Substitutions in a nanobody against a bacterial SCP orthologue domain-containing protein

The target was a bacterial SCP orthologue domain-containing protein, or possibly one domain of it: MTDPLDAWLDGGAAPPRSVIKEAVKESLAALAETAPGHSVEVRVVPYAAIQCIEGPRHTRGTPPNTVECDARTWLGLATGRLNWTDAVRSGTVSASGSRAAEVADHLPLR

The starting binder was a 121-residue nanobody: QVQLQESGGGLVQPGGSLRLSCAASGFTFSDNDMYWVRQAPEKGLEWVSTIKDGDGSPYYADSVKGRFTVSRDNAKNTLYLQMNSLKPEDAAQYYCAKLATDYDSDFLFYRGQGTQVTVSS

Co-folded model of the target and the binder:
């Protein structure tokens, strides 16, 4: 029996919102554990965001390095179904700041 | 404290247009990425658009690309959404939103009261 999340990422119908939200939160937590820090903010709209990757800690406001995408895009990257460079080129990932692309060094998350 | 007030919603026919506005206060508007999100009855929050604080680069959900245009006027602390070619599936409460900085909370956005968009013949 195919996991509903995997079916969705492979082109099928979306699973319940609660399944999507939990997968987003778990994968973002995995990224934060693999690459702890506060230099890059990863936002998976509309569900969650974390900060990651070592370096100077900013003390105010939005970090200068941000990654933003929707849940299907994020989970595609996290599971290795999507290529970072293609996603940024196509605009499905918004990567801002000189260090945002370092997130790709930690993908996929397995 | 963050305040966001949406306006400009209403009833339109399919194919029609509306322009939403959002007045912002309680934070430095020009230093913040801003968002439009929407929620249909008995559905979860859906991301619609982001506009960046710097060069104002817009980003859109696939479902609205080519039909919606987000813009901002930093001098007036105002966010806009021009909605063209409206479809029944666009009917929702539309919210202006700003990213919350508390990563432990259950919500990603501060948002206003919203403005209702209804699309029917």
């Amino acid at each position: 029996m195919t996991d509903p999340l995997d079916a969705w990422l492979d082109g099928g119908a979306a699973p319940p919102r609660s399944v999507i939200k939990e997968a987003v939160k778990e994968s973002l937590a995995a990224l934060a554990e693999t690459a702890p820090g506060h230099s890059v903010e990863v936002r998976v709209v509309p569900y969650a965001a974390i900060q990651c990757i070592e370096g100077p800690r900013h003390t105010r406001g939005t970090p200068p390095n941000t990654v933003e995408c929707d849940a299907r895009t994020w989970l595609g990257l996290a599971t290795g179904r999507l290529n970072w460079t293609d996603a940024v080129r196509s605009g499905t990932v918004s990567a801002s700041g000189s260090r945002a692309a370092e997130v790709a060094d930690h993908l996929p998350l397995r | 404290q963050v305040q966001l007030q949406e306006s400009g919603g209403g009833l339109v026919q399919p194919g029609g247009s509306l322009r939403l506005s959002c007045a912002a206060s309680g934070f430095t508007f020009s230093d913040n990425d801003m968002y439009w999100v929407r929620q249909a009855p008995e559905k979860g929050l859906e991301w619609v658009s982001t506009i960046k604080d710097g060069d104002g680069s817009p980003y859109y959900a696939d479902s609205v690309k080519g039909r919606f245009t987000v813009s901002r006027d930093n001098a007036k602390n105002t966010l806009y959404l021009q909605m063209n070619s409206l479809k029944p599936e666009d009917a929702a409460q539309y919210y202006c939103a700003k990213l919350a900085t508390d990563y432990d909370s259950d919500f990603l956005f501060y948002r206003g009261q919203g403005t209702q968009v209804t699309v029917s013949s």

The effects of the substitutions were inferred from predicted structures, so neither contacts nor outcomes were measured. Numbering runs sequentially along each chain and follows no antibody scheme.

The site had a charged region, with Glu41, Arg43 and Glu68 on the target's strands, and a largely apolar stretch from Val45 to Ala49. The nanobody met target Arg43 with Asp33, Tyr35 and Leu99, and target Glu68 with Tyr35 and Thr50. Its Trp47, Tyr103, Leu108 and Phe109 lay along the apolar stretch. Each candidate was made from, and compared with, the best design so far, called the reference.

The first candidate, p.Leu99Gly, was predicted to bind far less strongly than the starting reference. Leu99, in CDR3, had rested against target Arg43, whereas glycine made no lasting contact. New packing by binder Tyr35 and Phe107 on the apolar stretch did not compensate. Removing the side chain probably left a gap and loosened the loop.

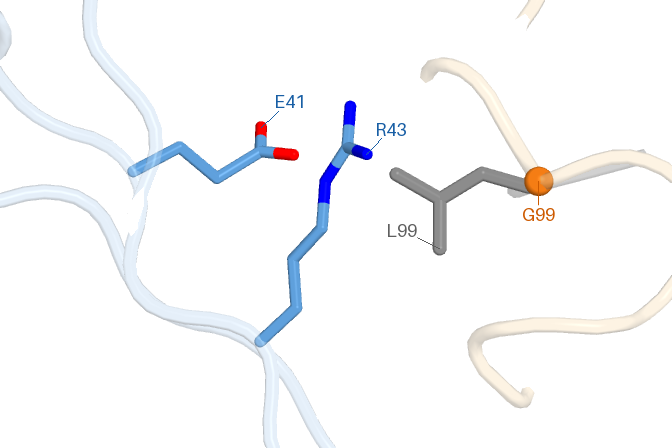
The p.Leu99Gly substitution, with the old residue in gray, the new one in orange, and target Glu41 and Arg43 in blue. Here and below, any dashes link polar atoms that lie close in one sampled model; some don't hold up in repeat predictions, and the text doesn't count them.

For p.Asp33Trp, the computed outcome was strongly negative for binding. Asp33, in CDR1, had formed a salt bridge with target Arg43. The variant could not be placed reliably on the target, so the lost charge and added bulk were only plausible causes.

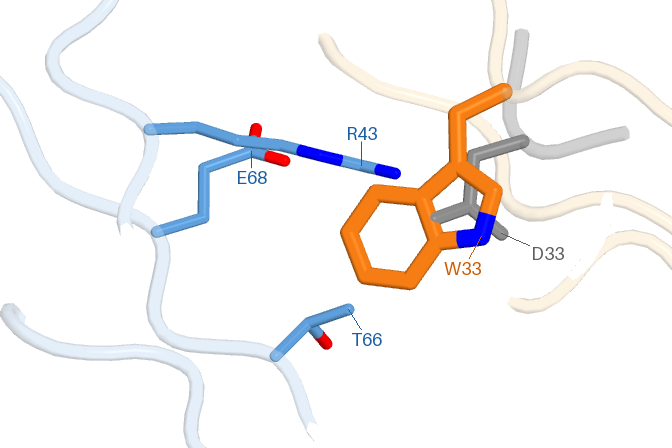
The p.Asp33Trp substitution with target Arg43, Thr66 and Glu68.

The p.Thr101Arg substitution rendered the nanobody a more potent binder in the prediction. Threonine at this CDR3 position had no persistent partner, while arginine reached target Glu41 to form a salt bridge, apparently outweighing the nearby positive charge of target Arg43. Binder Tyr103 also gained packing on target Ile50 and lost its hydrogen bond to Gln51. This candidate became the reference.

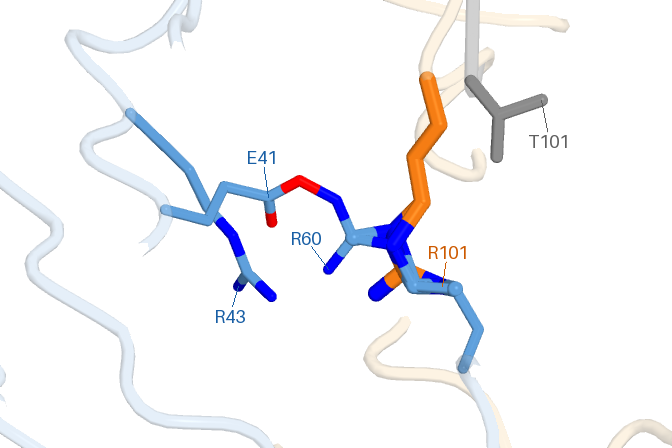
The p.Thr101Arg substitution with target Glu41, Arg43 and Arg60.

When p.Asp31Arg was set against the reference, its predicted binding was judged about equivalent. Asp31, in CDR1, had only grazed target Arg60 and Gly61. Arginine made backbone-mediated hydrogen bonds with target Thr62, but they brought no evident advantage, and aspartate stayed.

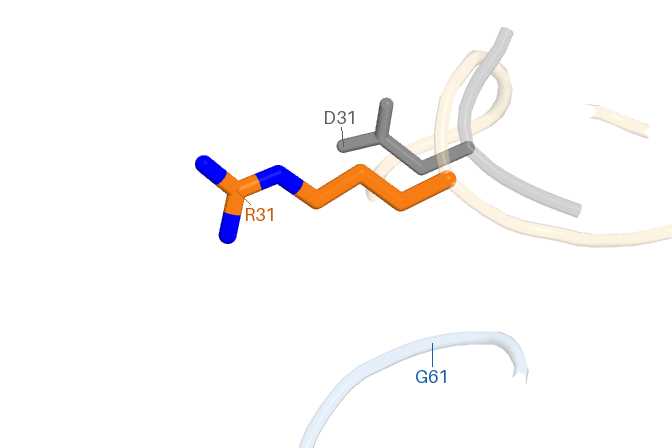
The p.Asp31Arg substitution beside target Gly61.

Versus the reference, p.Ala100Arg was predicted to bind better, and it was carried forward. Neither alanine nor arginine at this CDR3 position held a stable contact with the target, so direct contacts did not explain the gain.

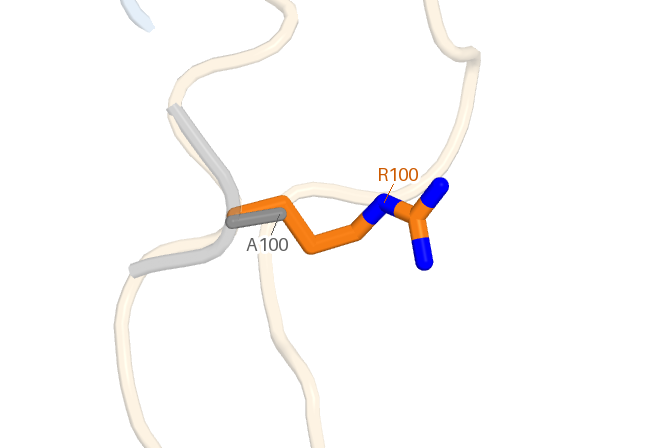
The p.Ala100Arg substitution, with no target residue close enough to be drawn.

The p.Leu99Lys candidate was expected to bind much less strongly than the reference. Leucine had packed against target Arg43, and with lysine no dependable binding arrangement emerged. A positive charge would be poorly suited beside that arginine. Together with the glycine result, this suggested a need for apolar bulk.

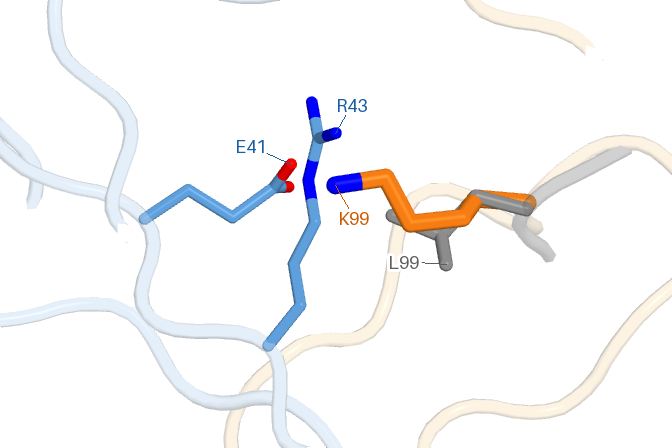
The p.Leu99Lys variant laid onto the earlier design's pose, with target Glu41 and Arg43.

The computed effect of p.Leu108Gln on binding was strongly negative. Leu108, in CDR3, had covered the target from Val45 through Ala49, whereas glutamine found no steady partner and the nanobody shifted. Binder Asp31 lost a salt bridge it had by then formed with target Arg60, and binder Leu45 and Tyr103 lost hydrogen bonds to target Arg17 and Glu41, respectively. The leucine seemed to be a hydrophobic anchor that a polar amide could not replace.

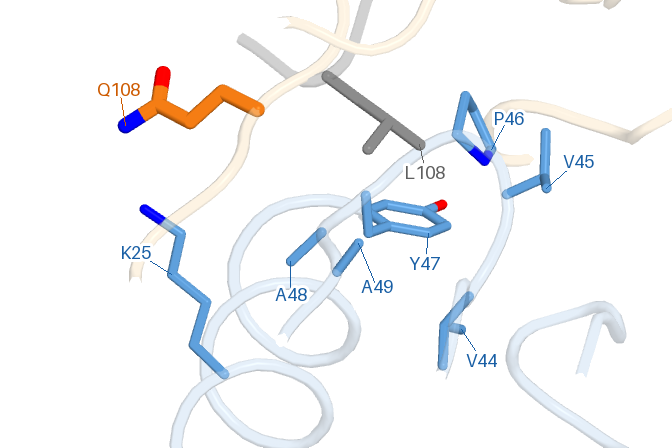
The p.Leu108Gln substitution with target Lys25 and Val44 through Ala49.

As modelled, p.Asn32His left the nanobody about as potent a binder as before. This CDR1 asparagine had brushed target Gly61 and Thr62. Histidine settled against Gly61, and binder Arg101 against target Pro63, while the bridge from binder Asp31 to target Arg60 disappeared. These changes may have cancelled out or mattered little, and the reference stood.

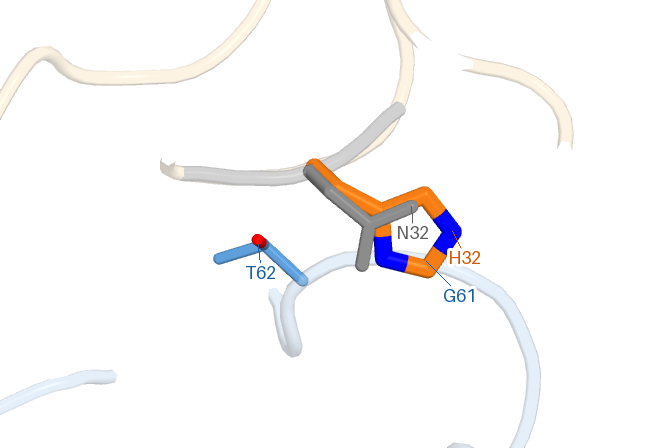
The p.Asn32His substitution beside target Gly61 and Thr62.

The p.Arg101Val candidate was compared with the reference, and its predicted binding was judged far worse. Valine kept neither the salt bridge to target Glu41 nor the hydrogen bond that arginine made to target Thr62 in this reference. Binder Asp31 also lost its bridge to target Arg60, although binder Tyr103 regained its bond to target Gln51. Losing arginine's polar contacts plausibly contributed in this background.

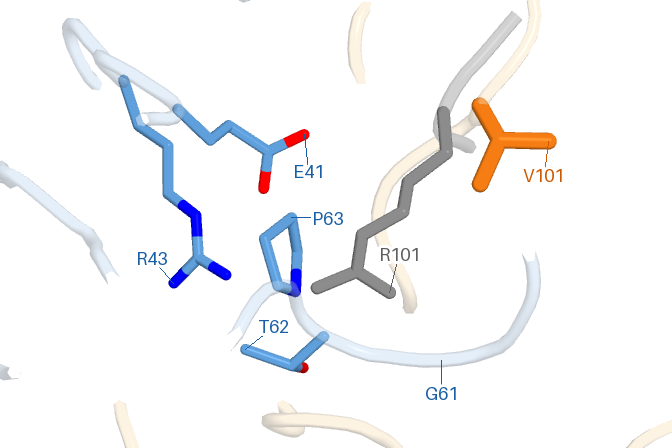
The p.Arg101Val substitution with target Glu41, Arg43 and Gly61 through Pro63.

Relative to the reference, p.Tyr59Arg bound better in the prediction. Tyr59, in CDR2, had leaned on target Ser94. Arginine preserved that packing and added a salt bridge to target Glu68, a carboxylate already engaged by binder Tyr35 and Thr50. That charge pairing probably accounted for the gain, which came despite loss of the bridge between binder Asp31 and target Arg60. This became the reference, now carrying Arg59, Arg100 and Arg101.

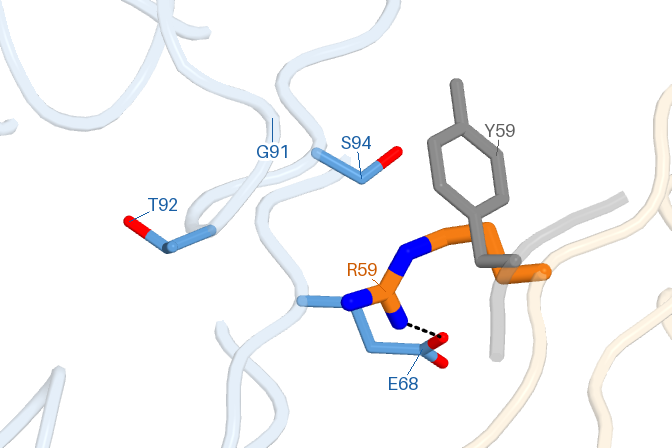
The p.Tyr59Arg substitution with target Glu68, Gly91, Thr92 and Ser94.

The p.Asp33Ser candidate was predicted to bind less strongly than this reference. Aspartate had paired with target Arg43, and also had packing and a backbone hydrogen bond with target Thr62. Serine scarcely reached Arg43, and new contacts from binder Tyr35, Trp47 and Lys52 did not make up the difference. With both a small and a large neutral replacement faring worse, the carboxylate itself appeared to matter.

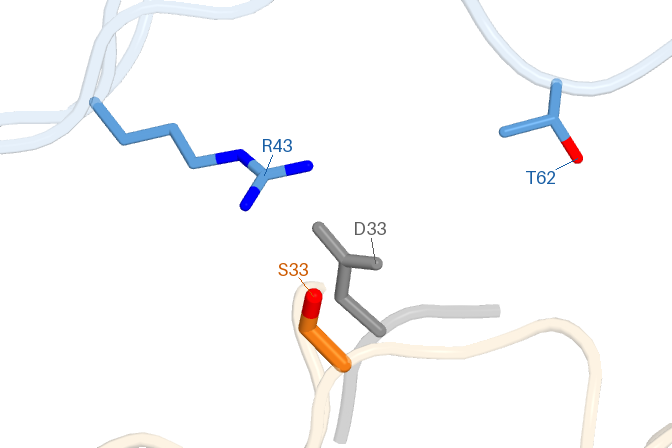
The p.Asp33Ser substitution with target Arg43 and Thr62.

For p.Thr50Asn, the computed outcome was negative for binding. Thr50, in CDR2, had both hydrogen-bonded to and packed against target Glu68, while asparagine kept only the hydrogen bond. Binder Asp33 gained a bond to target Thr62, and binder Phe109 a contact with target Val45, but threonine's close fit was apparently worth more.

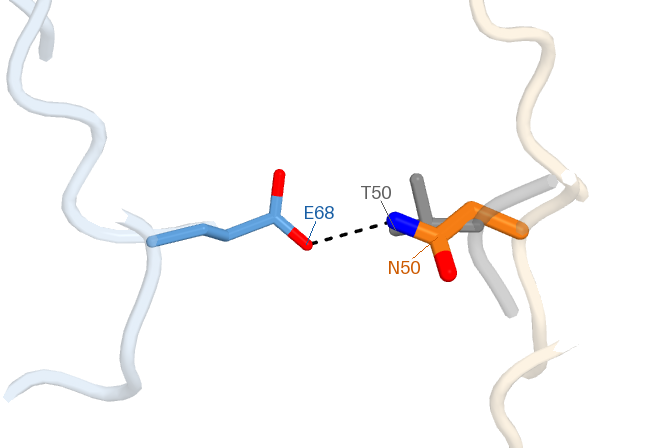
The p.Thr50Asn substitution beside target Glu68.

The p.Asp106Trp substitution made the nanobody a less potent binder in the prediction. This CDR3 aspartate had formed a salt bridge with Lys25 and a backbone hydrogen bond with Lys21, both in a helical part of the target. Tryptophan instead lay against target Lys25 and Ala48, and binder Tyr103 recovered its bond to target Gln51. Aromatic packing seemed a poor trade for charge pairing beside these lysines.

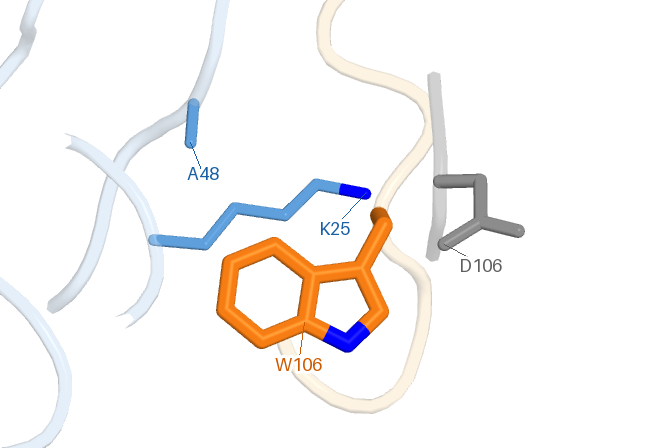
The p.Asp106Trp substitution with target Lys25 and Ala48.

Weighed against the reference, p.Tyr103Trp was judged about equivalent in predicted binding and was not adopted. Tryptophan retained this CDR3 position's packing on target Ala49, Ile50 and Gln51, but gave up tyrosine's hydrogen bond and packing with Glu41. An aromatic surface therefore looked sufficient without the hydroxyl.

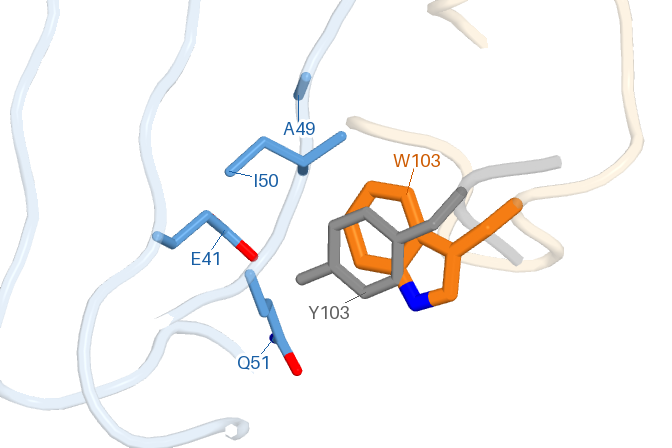
The p.Tyr103Trp substitution with target Glu41, Ala49, Ile50 and Gln51.

Versus the current reference, p.Leu99Lys was predicted to bind far worse. Leucine now lay against both Glu41 and Arg43 of the target, and the lysine variant again had no trustworthy placement. Neither the nearby glutamate nor the addition of binder Arg59 made lysine acceptable here.

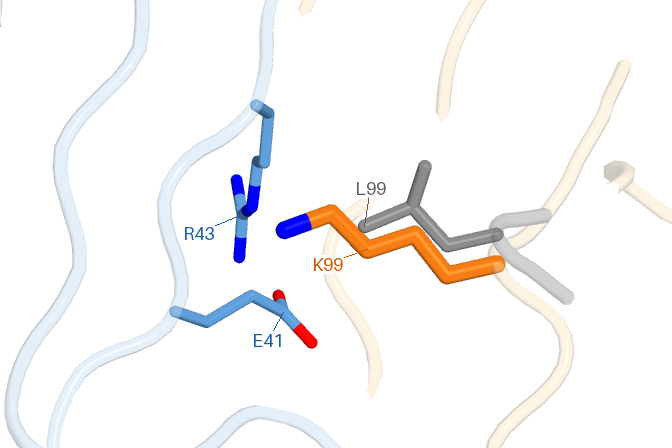
The p.Leu99Lys variant laid onto the earlier design's pose, beside target Glu41 and Arg43.

The p.Arg101Ser candidate was expected to bind about as strongly as the reference, which was retained. Serine made no lasting contact, giving up the salt bridge to target Glu41 but also removing a positive charge near target Arg43. Binder Tyr103 regained its bond to target Gln51. Valine had made much the same exchange and fared far worse, but in a reference without Arg59, so the background may have mattered as much as the side chain.

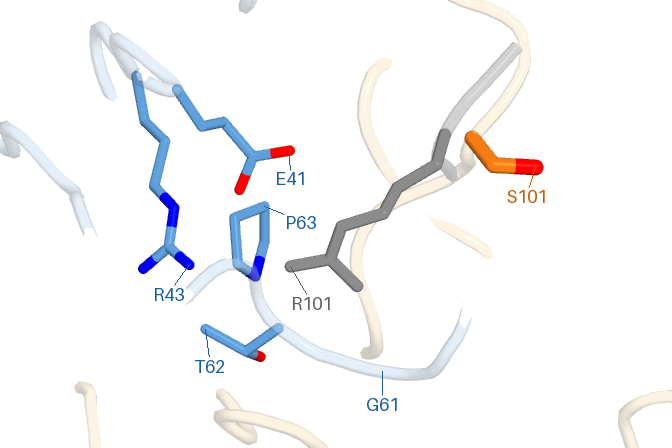
The p.Arg101Ser substitution with target Glu41, Arg43 and Gly61 through Pro63.

For p.Arg101Thr, a return to the starting residue, the computed outcome was essentially flat for binding. As with serine, the bridge to target Glu41 went and binder Tyr103 bonded to target Gln51. Arginine stayed, but its earlier advantage over threonine was no longer apparent, perhaps because Arg59 and Arg100 had made the binder less dependent on it.

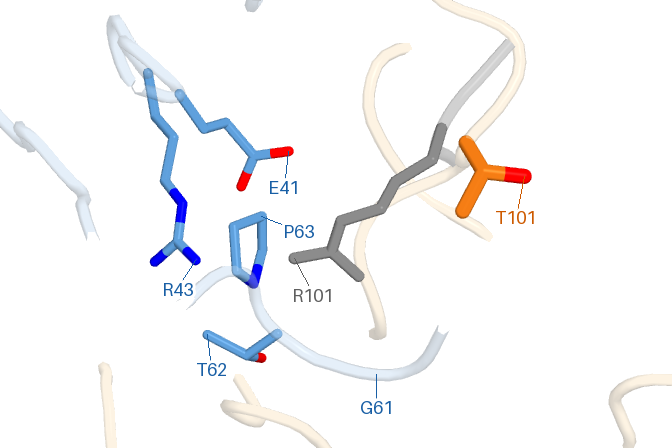
The p.Arg101Thr substitution with target Glu41, Arg43 and Gly61 through Pro63.

The p.Asp31Gln substitution rendered the nanobody neither appreciably more nor less potent in predicted binding, and was not kept. Both residues made the same main-chain hydrogen bond with the backbone of target Thr62. As with arginine earlier, the identity of this side chain seemed to matter little.

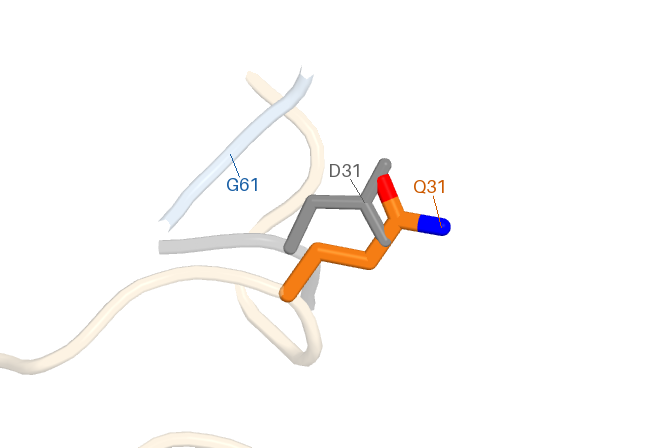
The p.Asp31Gln substitution beside target Gly61.

The best design overall combined p.Tyr59Arg, p.Ala100Arg and p.Thr101Arg. It had a confidently modelled interface and was predicted to bind far better than the start.

Its sequence was: QVQLQESGGGLVQPGGSLRLSCAASGFTFSDNDMYWVRQAPEKGLEWVSTIKDGDGSPRYADSVKGRFTVSRDNAKNTLYLQMNSLKPEDAAQYYCAKLRRDYDSDFLFYRGQGTQVTVSS

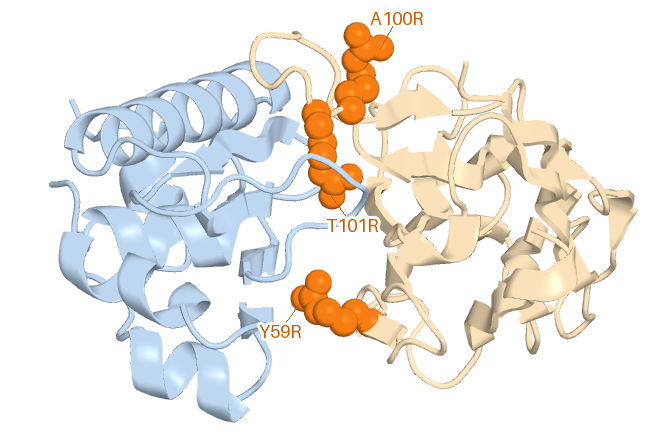
The final complex, with the target in pale blue, the binder in pale orange and the side chains that differ from the start as orange spheres.

Against this target, the predictions favored matched charges alongside two apolar anchors. The anchors were binder Leu99, against target Glu41 and Arg43, and binder Leu108, across target Val45 to Ala49. The preferred charges were aspartate at binder position 33 for target Arg43, aspartate at 106 for target Lys25, and arginine at 59 for target Glu68, which also suited threonine better than asparagine at binder position 50. Either tyrosine or tryptophan served at 103. Arginine was favored at 100 without a contact to explain it, while arginine at 101 helped early but could later give way to serine or threonine. Positions 31 and 32 tolerated what was tried, and binder Tyr35, Leu45, Trp47 and Phe109 touched the target but were never varied.

The predictions argued against glycine or lysine at binder position 99, a polar amide at 108, loss of either carboxylate at 33 or 106, and, in the one background tested, valine at 101.